The target is the flagellar motor switch protein FliN from an unclassified Solimonas.

Target sequence: MIQGNEQTEIQPLKLGELGGAATRGQPWLERQLDLVRDIKVTVRASMGSAELTIAALFALREGDVVSLDRETDAPIDITLEGNLIARGQLVAAGDRFGLRITEILDPGKF

Starting binder sequence: SAAVNRGIISYAILVEMLAEAVEEGDRREMERVLRGARELLARVRREKRAEGEPDRRAALRFIENSVKDMIRETRNFIAAA

Co-folded model of the target and the binder:
Amino acid sequence: MIQGNEQTEIQPLKLGELGGAATRGQPWLERQLDLVRDIKVTVRASMGSAELTIAALFALREGDVVSLDRETDAPIDITLEGNLIARGQLVAAGDRFGLRITEILDPGKF
Amino acid sequence: SAAVNRGIISYAILVEMLAEAVEEGDRREMERVLRGARELLARVRREKRAEGEPDRRAALRFIENSVKDMIRETRNFIAAA
């Protein structure tokens, strides 16, 4: 899970001034954070899925509509390596799609 | 390889969780990191035993050693908290 500057719960880390002092005096831990902080991961956004018979699949034509298993206002699932880690809403981020995170799930289950 | 990538990512997540737990002095979260690290160690060992490709097996061994260090260090943090 990537933690930005926008922590908000009572405990947080919503105190933006806590900055880079978090692990001062813990040299092993500081080294581990340095080693891992630039690791890049790919998350995937899923709007849902559809179950089709093989016959229905082969009958598809341009213009057909395939209904997904989600309602139009359902949150989008965000996965990492096949594990659900967050949910969000599709938004515009400049001239690209973006995701506004609405729920963060427990990353320790990964 | 998927096993190597998952191991690296799992390790990185545990590092971030441990850092947060140590910052907050949260022994309960440190214990949760320790359980996660032990589970990761078991998984990496299984994946290493099943891996036939030498470069991938060497990468899994490196991850295994890193997780063993994390287990030791997390125990020390718990004891000091």

All structures and outcomes described here are computed predictions, not experimental measurements.

## Trial 1: positions 69, 70 and 77

The binder edits p.Asp69Trp, p.Met70Ile and p.Phe77Leu come out far behind in the prediction against the reference, the best design so far, which is initially the starting binder. In its third helix, Asp69 grazes the target's Trp28, Met70 rests against that ring, and Phe77 meets target Gln26, Trp28 and Leu29. The variant cannot be placed reliably. Reshaping so much around Trp28 may spoil the fit, but no edit can be singled out.

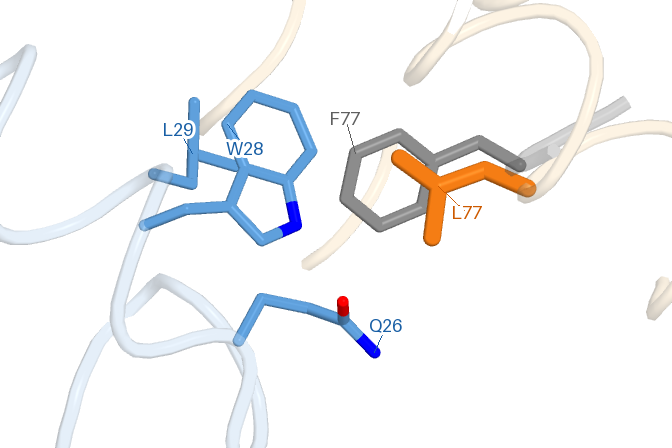
The edit p.Phe77Leu beside target Gln26, Trp28 and Leu29, with the old side chain gray, the new one orange and target residues blue. Here and below, any dashes link polar atoms that lie close in one sampled model; the discussion ignores those that don't recur across predictions.

## Trial 2: positions 10 and 12

The calculation strongly disfavors p.Ser10Thr with p.Ala12Thr and finds no dependable binding arrangement. In the reference's first helix, Ser10 skims target Phe110 and Ala12 sits against target Val36. Threonine branches close to the backbone, so it could crowd these sites or weaken the helix.

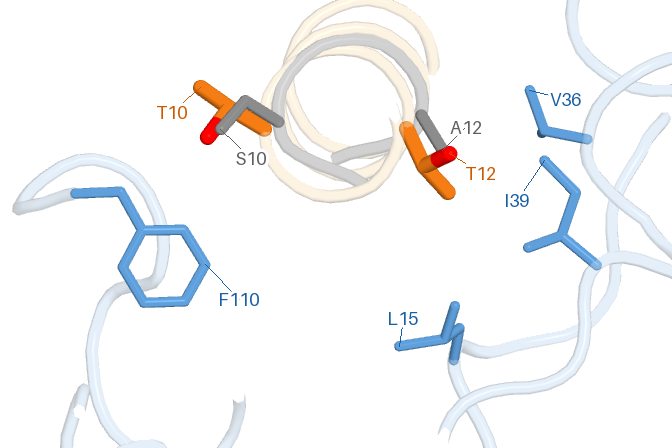
The edits p.Ala12Thr and p.Ser10Thr with target Leu15, Val36, Ile39 and Phe110.

## Trial 3: positions 11, 23 and 24

With p.Tyr11Met, p.Glu23Val and p.Glu24Gly in the first helix, computed binding goes down. Tyr11 hydrogen-bonds to target Gln32 and covers Val36, whereas methionine holds no lasting contact. Val23 settles against target Ala22, which glutamate only brushes, and position 24 engages the target in neither form. The binder also shifts, so the lost tyrosine contacts are only one possible cause.

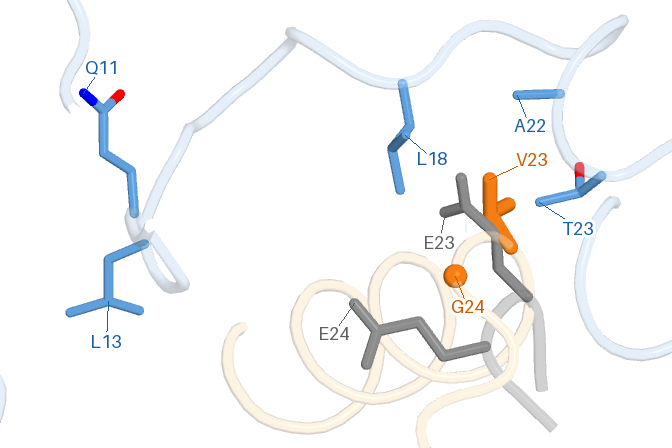
The edits p.Glu23Val and p.Glu24Gly with target Gln11, Leu13, Leu18, Ala22 and Thr23.

## Trial 4: positions 8, 32 and 73

A binder carrying p.Ile8Thr, p.Arg32Glu and p.Glu73His is far less likely to bind, by the model. In the reference, Ile8 lightly touches target Ile39, Arg32 on the second helix forms a salt bridge with target Asp106, and Glu73 lies against target Trp28. The variant's placement is uncertain. Setting an acid opposite Asp106 is a plausible liability, though the other edits may contribute.

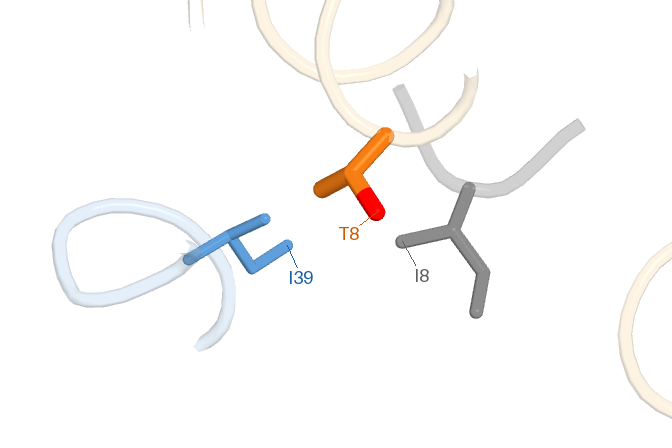
The edit p.Ile8Thr near target Ile39, with the variant laid onto the earlier design's pose.

## Trial 5: positions 10 and 12

The pair p.Ser10Asp and p.Ala12Leu underperforms badly in silico, leaving no trustworthy model of the complex. Aspartate brings charge to a position bordering target Phe110, and leucine adds bulk where alanine already reaches target Val36. Together with trial 2, this suggests that at least one of these binder positions has little room to spare.

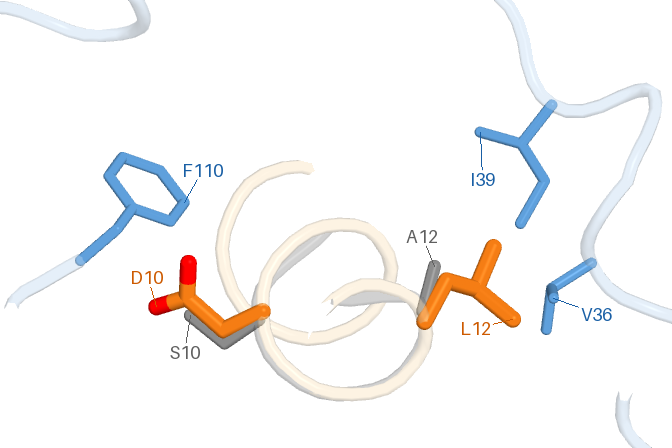
The edits p.Ala12Leu and p.Ser10Asp near target Val36, Ile39 and Phe110, with the variant laid onto the earlier design's pose.

## Trial 6: positions 11 and 22

Combining p.Tyr11Gln and p.Val22Tyr puts the design behind in the prediction. Gln11 keeps neither of tyrosine's contacts with target Gln32 and Val36. Tyr22 retains valine's contact with target Leu29 and adds Gln26, while binder Arg43 gains a hydrogen bond to the backbone of target Phe110. However, binder Arg32 loses its salt bridge and Phe77 leaves target Leu29, losses that may outweigh the gains.

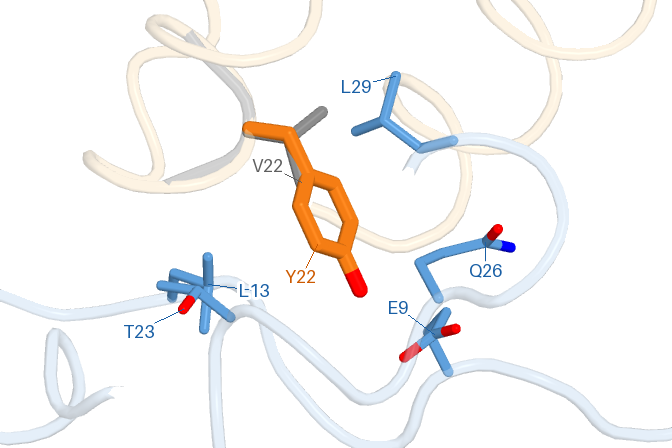
The edit p.Val22Tyr with target Glu9, Leu13, Thr23, Gln26 and Leu29, with the old binder laid onto the new pose.

## Trial 7: positions 10 and 11

Computed binding is essentially level after p.Ser10Gly and p.Tyr11Val. Gly10 stays at the fringe of target Phe110, and Val11 gives up tyrosine's contacts. The binder shifts, bringing its Glu16 against target Leu33 and its Glu73 against target Arg24, while its Arg72 comes near that like-charged arginine. Tyr11 thus seems dispensable in this arrangement. The starting binder remains the reference.

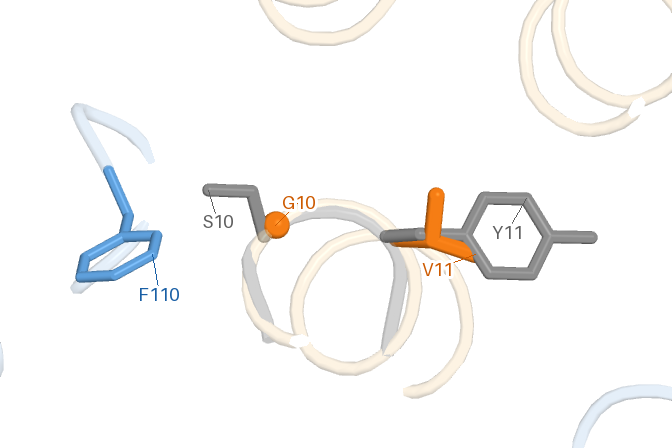
The edits p.Tyr11Val and p.Ser10Gly with target Phe110, with the old binder laid onto the new pose.

## Trial 8: positions 16, 23 and 36

The edits p.Glu16Tyr, p.Glu23Tyr and p.Gly36Tyr come out ahead in the prediction. On the first helix, both glutamates make only glancing contacts. Tyr16 instead spreads over target Leu15, Leu18, Leu33, Val36 and Arg37, and Tyr23 lies against target Leu13 and Ala22. On the second helix, where glycine offers no steady contact, Tyr36 hydrogen-bonds to target Asp106 and also rests on Gly108 and Lys109.

Binder Ser10 and Arg43 gain hydrogen bonds to the target's Phe110 backbone and Met17 reaches target Pro107, although Phe77 leaves target Leu29. Broad rings plausibly suit these largely nonpolar surfaces better than acids or a gap. The tyrosines share the credit, and all are carried into the new reference.

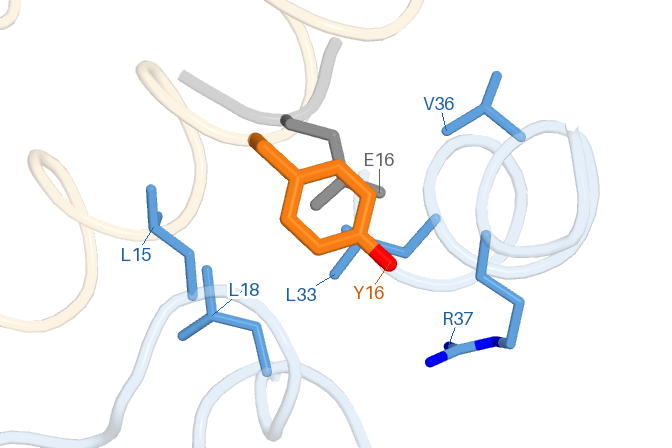
The edit p.Glu16Tyr among target Leu15, Leu18, Leu33, Val36 and Arg37.

## Trial 9: positions 70 and 77

Computed binding falls steeply with p.Met70Arg and p.Phe77Met. Position 70 abandons target Trp28 to hydrogen-bond with Gln32, while Met77 keeps phenylalanine's partners, target Gln26 and Trp28. Farther away, binder Tyr36 parts from target Asp106 and Ser10 loses its hydrogen bond. As in trial 1, the original pair appears to be the better cover for the tryptophan.

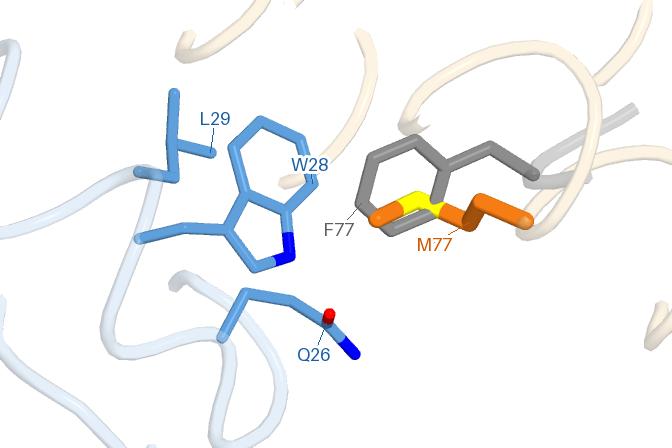
The edit p.Phe77Met with target Gln26, Trp28 and Leu29.

## Trial 10: positions 24 and 73

The calculation is roughly indifferent to p.Glu24Gln with p.Glu73Lys, and neither is kept. Unlike glutamate, Gln24 engages the target, touching Ile10 and hydrogen-bonding to the Gln11 backbone, but without evident net benefit. Lys73 lies against target Trp28 as glutamate does, suggesting that this contact tolerates either charge.

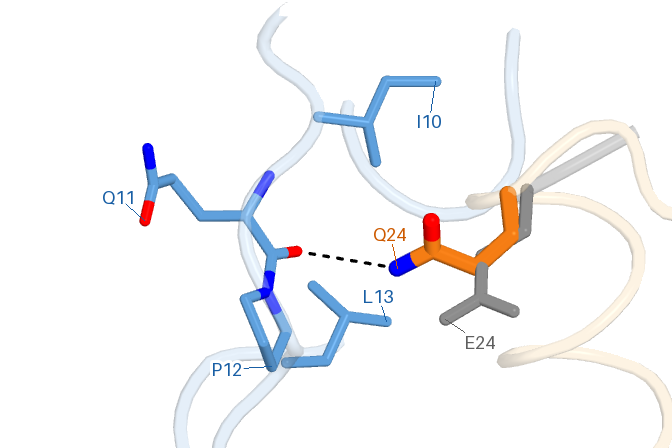
The edit p.Glu24Gln with target Ile10, Gln11, Pro12 and Leu13.

## Trial 11: positions 9, 32 and 73

The set p.Ile9Phe, p.Arg32Glu and p.Glu73Leu is heavily disfavored by the calculation. Phe9 keeps target Phe110 but trades Val41 for Leu80 and Ile85. Glu32 loses the salt bridge to target Asp106, while Leu73 stays against target Trp28. Binder Asn5 gains a hydrogen bond to target Glu81, but binder Tyr16, Met17 and Leu18 each shed contact. The charge reversal shared with trial 4 is again a suspect, though it is not isolated.

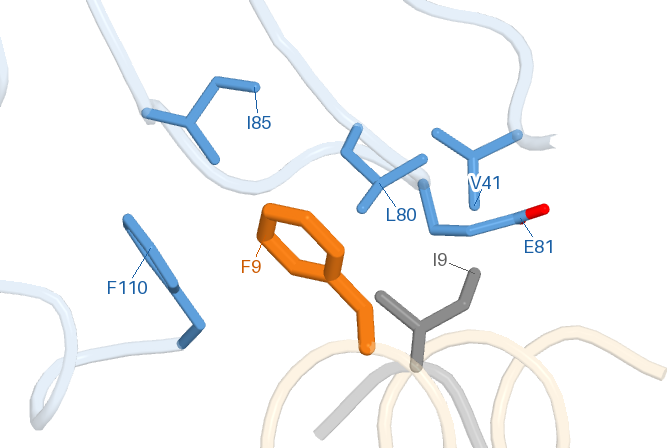
The edit p.Ile9Phe with target Val41, Leu80, Glu81, Ile85 and Phe110.

## Trial 12: positions 10 and 13

With p.Ser10Ala and p.Ile13Phe, the design outperforms the reference in silico. Ala10 gives up serine's hydrogen bond and now only skims target Phe110. Phe13 preserves isoleucine's contacts with target Pro107 and Phe110 and extends to Leu80 on a strand, while binder Arg6 comes to rest against target Glu81. The ring may fill this hydrophobic site more fully, and alanine may steady the helix. Both edits enter the reference.

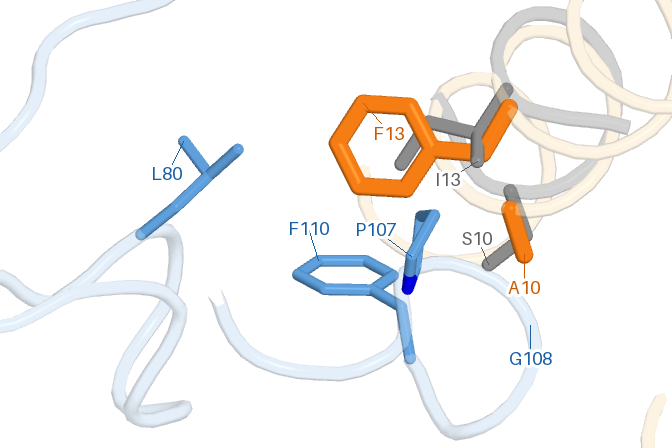
The edits p.Ile13Phe and p.Ser10Ala with target Leu80, Pro107, Gly108 and Phe110.

## Trial 13: positions 14 and 20

The first-helix edits p.Leu14Tyr and p.Glu20Gln make binding less likely, by the model. Tyr14 hydrogen-bonds to the target's Phe110 backbone, where leucine merely grazes target Gly108. Gln20 loses glutamate's contact with target Leu15. Despite some gains nearby, binder Met17 leaves target Gly108 and Tyr36 leaves target Asp106, so the new bond may come at the expense of existing ones.

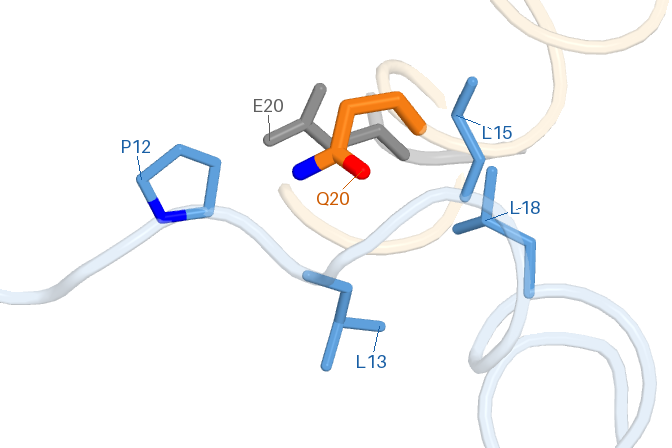
The edit p.Glu20Gln with target Pro12, Leu13, Leu15 and Leu18.

## Trial 14: positions 9 and 73

After p.Ile9Lys and p.Glu73Met, the design lands far behind in the prediction. Lys9 retains target Val41 and Phe110 and forms a salt bridge with Glu81, but loses Leu80. Met73 still meets target Trp28. Binder Arg6, Met17 and Val22 also lose contacts. A charge may sit poorly in the nonpolar site around position 9 even with a partner, although the methionine cannot be cleared.

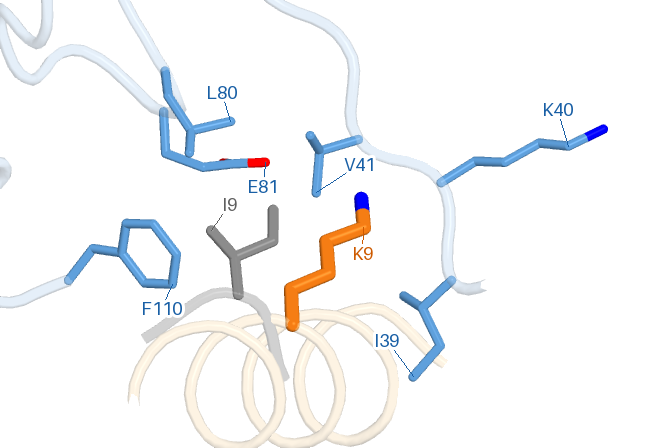
The edit p.Ile9Lys with target Ile39, Lys40, Val41, Leu80, Glu81 and Phe110.

## Trial 15: positions 36 and 62

Computed binding goes down with p.Tyr36Lys and p.Phe62Tyr. Lys36 touches target Gly108 and hydrogen-bonds to its backbone, but lacks tyrosine's contacts with Asp106 and Lys109. Binder Arg43 also loses its bond to target Phe110. Position 62, in the third helix, has no persistent target contact either way, making the lost ring at 36 the likelier cause.

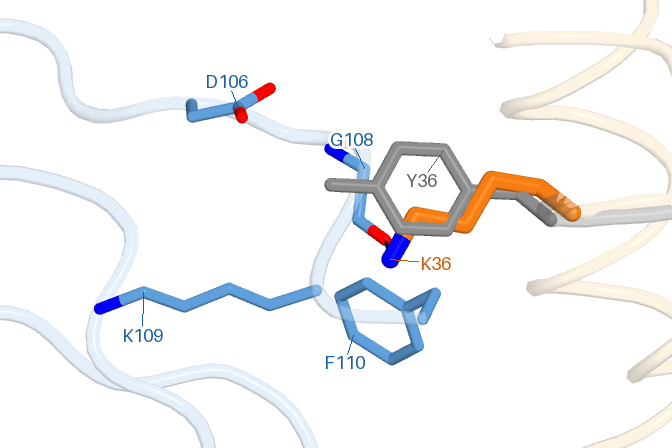
The edit p.Tyr36Lys with target Asp106, Gly108, Lys109 and Phe110.

## Trial 16: positions 9, 20 and 22

The combination p.Ile9Leu, p.Glu20Asp and p.Val22Ile underperforms in silico. Leu9 keeps isoleucine's partners, but the shorter Asp20 only brushes target Leu15. Ile22 moves from target Gln26 and Leu29 to Trp28 and Arg24, forming a backbone hydrogen bond with the latter. Binder Met70 leaves target Trp28, and Arg6 and Arg43 lose their contacts. Even conservative edits, taken together, seem able to unsettle the fit.

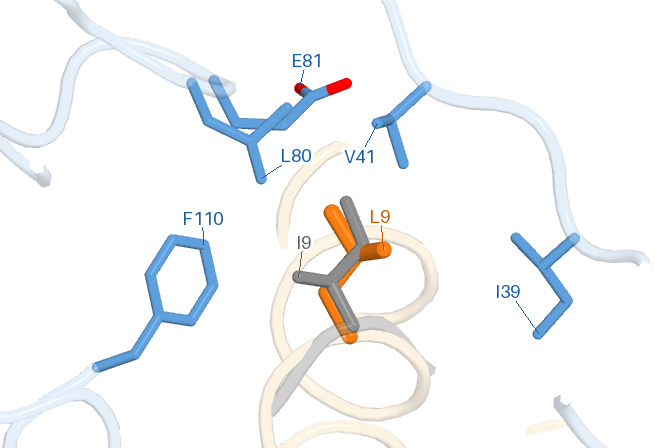
The edit p.Ile9Leu with target Ile39, Val41, Leu80, Glu81 and Phe110.

## What the predictions favor

The best design comes from trial 12 and carries p.Ser10Ala, p.Ile13Phe, p.Glu16Tyr, p.Glu23Tyr and p.Gly36Tyr. It comes out far ahead of the starting binder in the prediction, with a confidently modelled interface.

Final binder sequence: SAAVNRGIIAYAFLVYMLAEAVYEGDRREMERVLRYARELLARVRREKRAEGEPDRRAALRFIENSVKDMIRETRNFIAAA

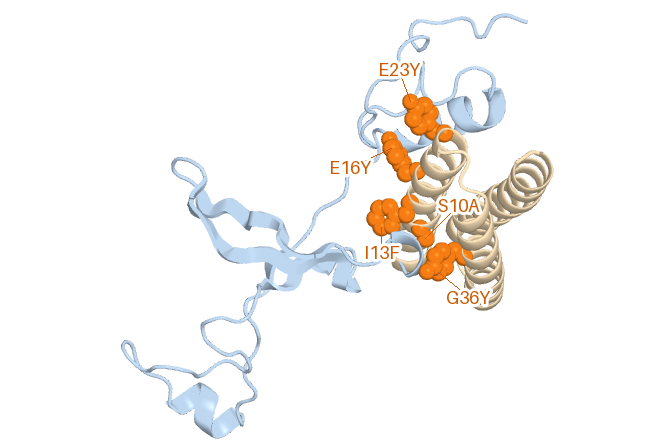
The whole final complex, with the target pale blue, the binder pale orange and side chains that differ from the start as orange spheres.

The predictions favor a largely hydrophobic first helix. Binder Ile9 and Phe13 fill the site formed by target Val41, Leu80, Pro107 and Phe110, with Met17 alongside. Binder Ala12, Val15, Leu18, Ala19 and Val22 follow the target helix from Trp28 to Val36. Tyrosines at 16 and 23 extend this cover, Glu20 reaches target Leu15, and Tyr11 bonds to target Gln32 but appears less essential.

The second helix supplies polar partners for the target's C-terminal end: Arg32 and Tyr36 for Asp106, and Arg43 for the Phe110 backbone. On the third, Met70 and Phe77 are the preferred cover for target Trp28, while position 73 accepts glutamate or lysine.

Since the edits come in groups, the cautions are inferences. The predictions argue against enlarging binder positions 10 and 12 together, placing a charge or a ring at 9, enlarging 22, replacing Glu20, putting an acid at 32 or removing the ring at 36. They favor added aromatic contact that leaves the existing interface largely intact over a new hydrogen bond or salt bridge that displaces it.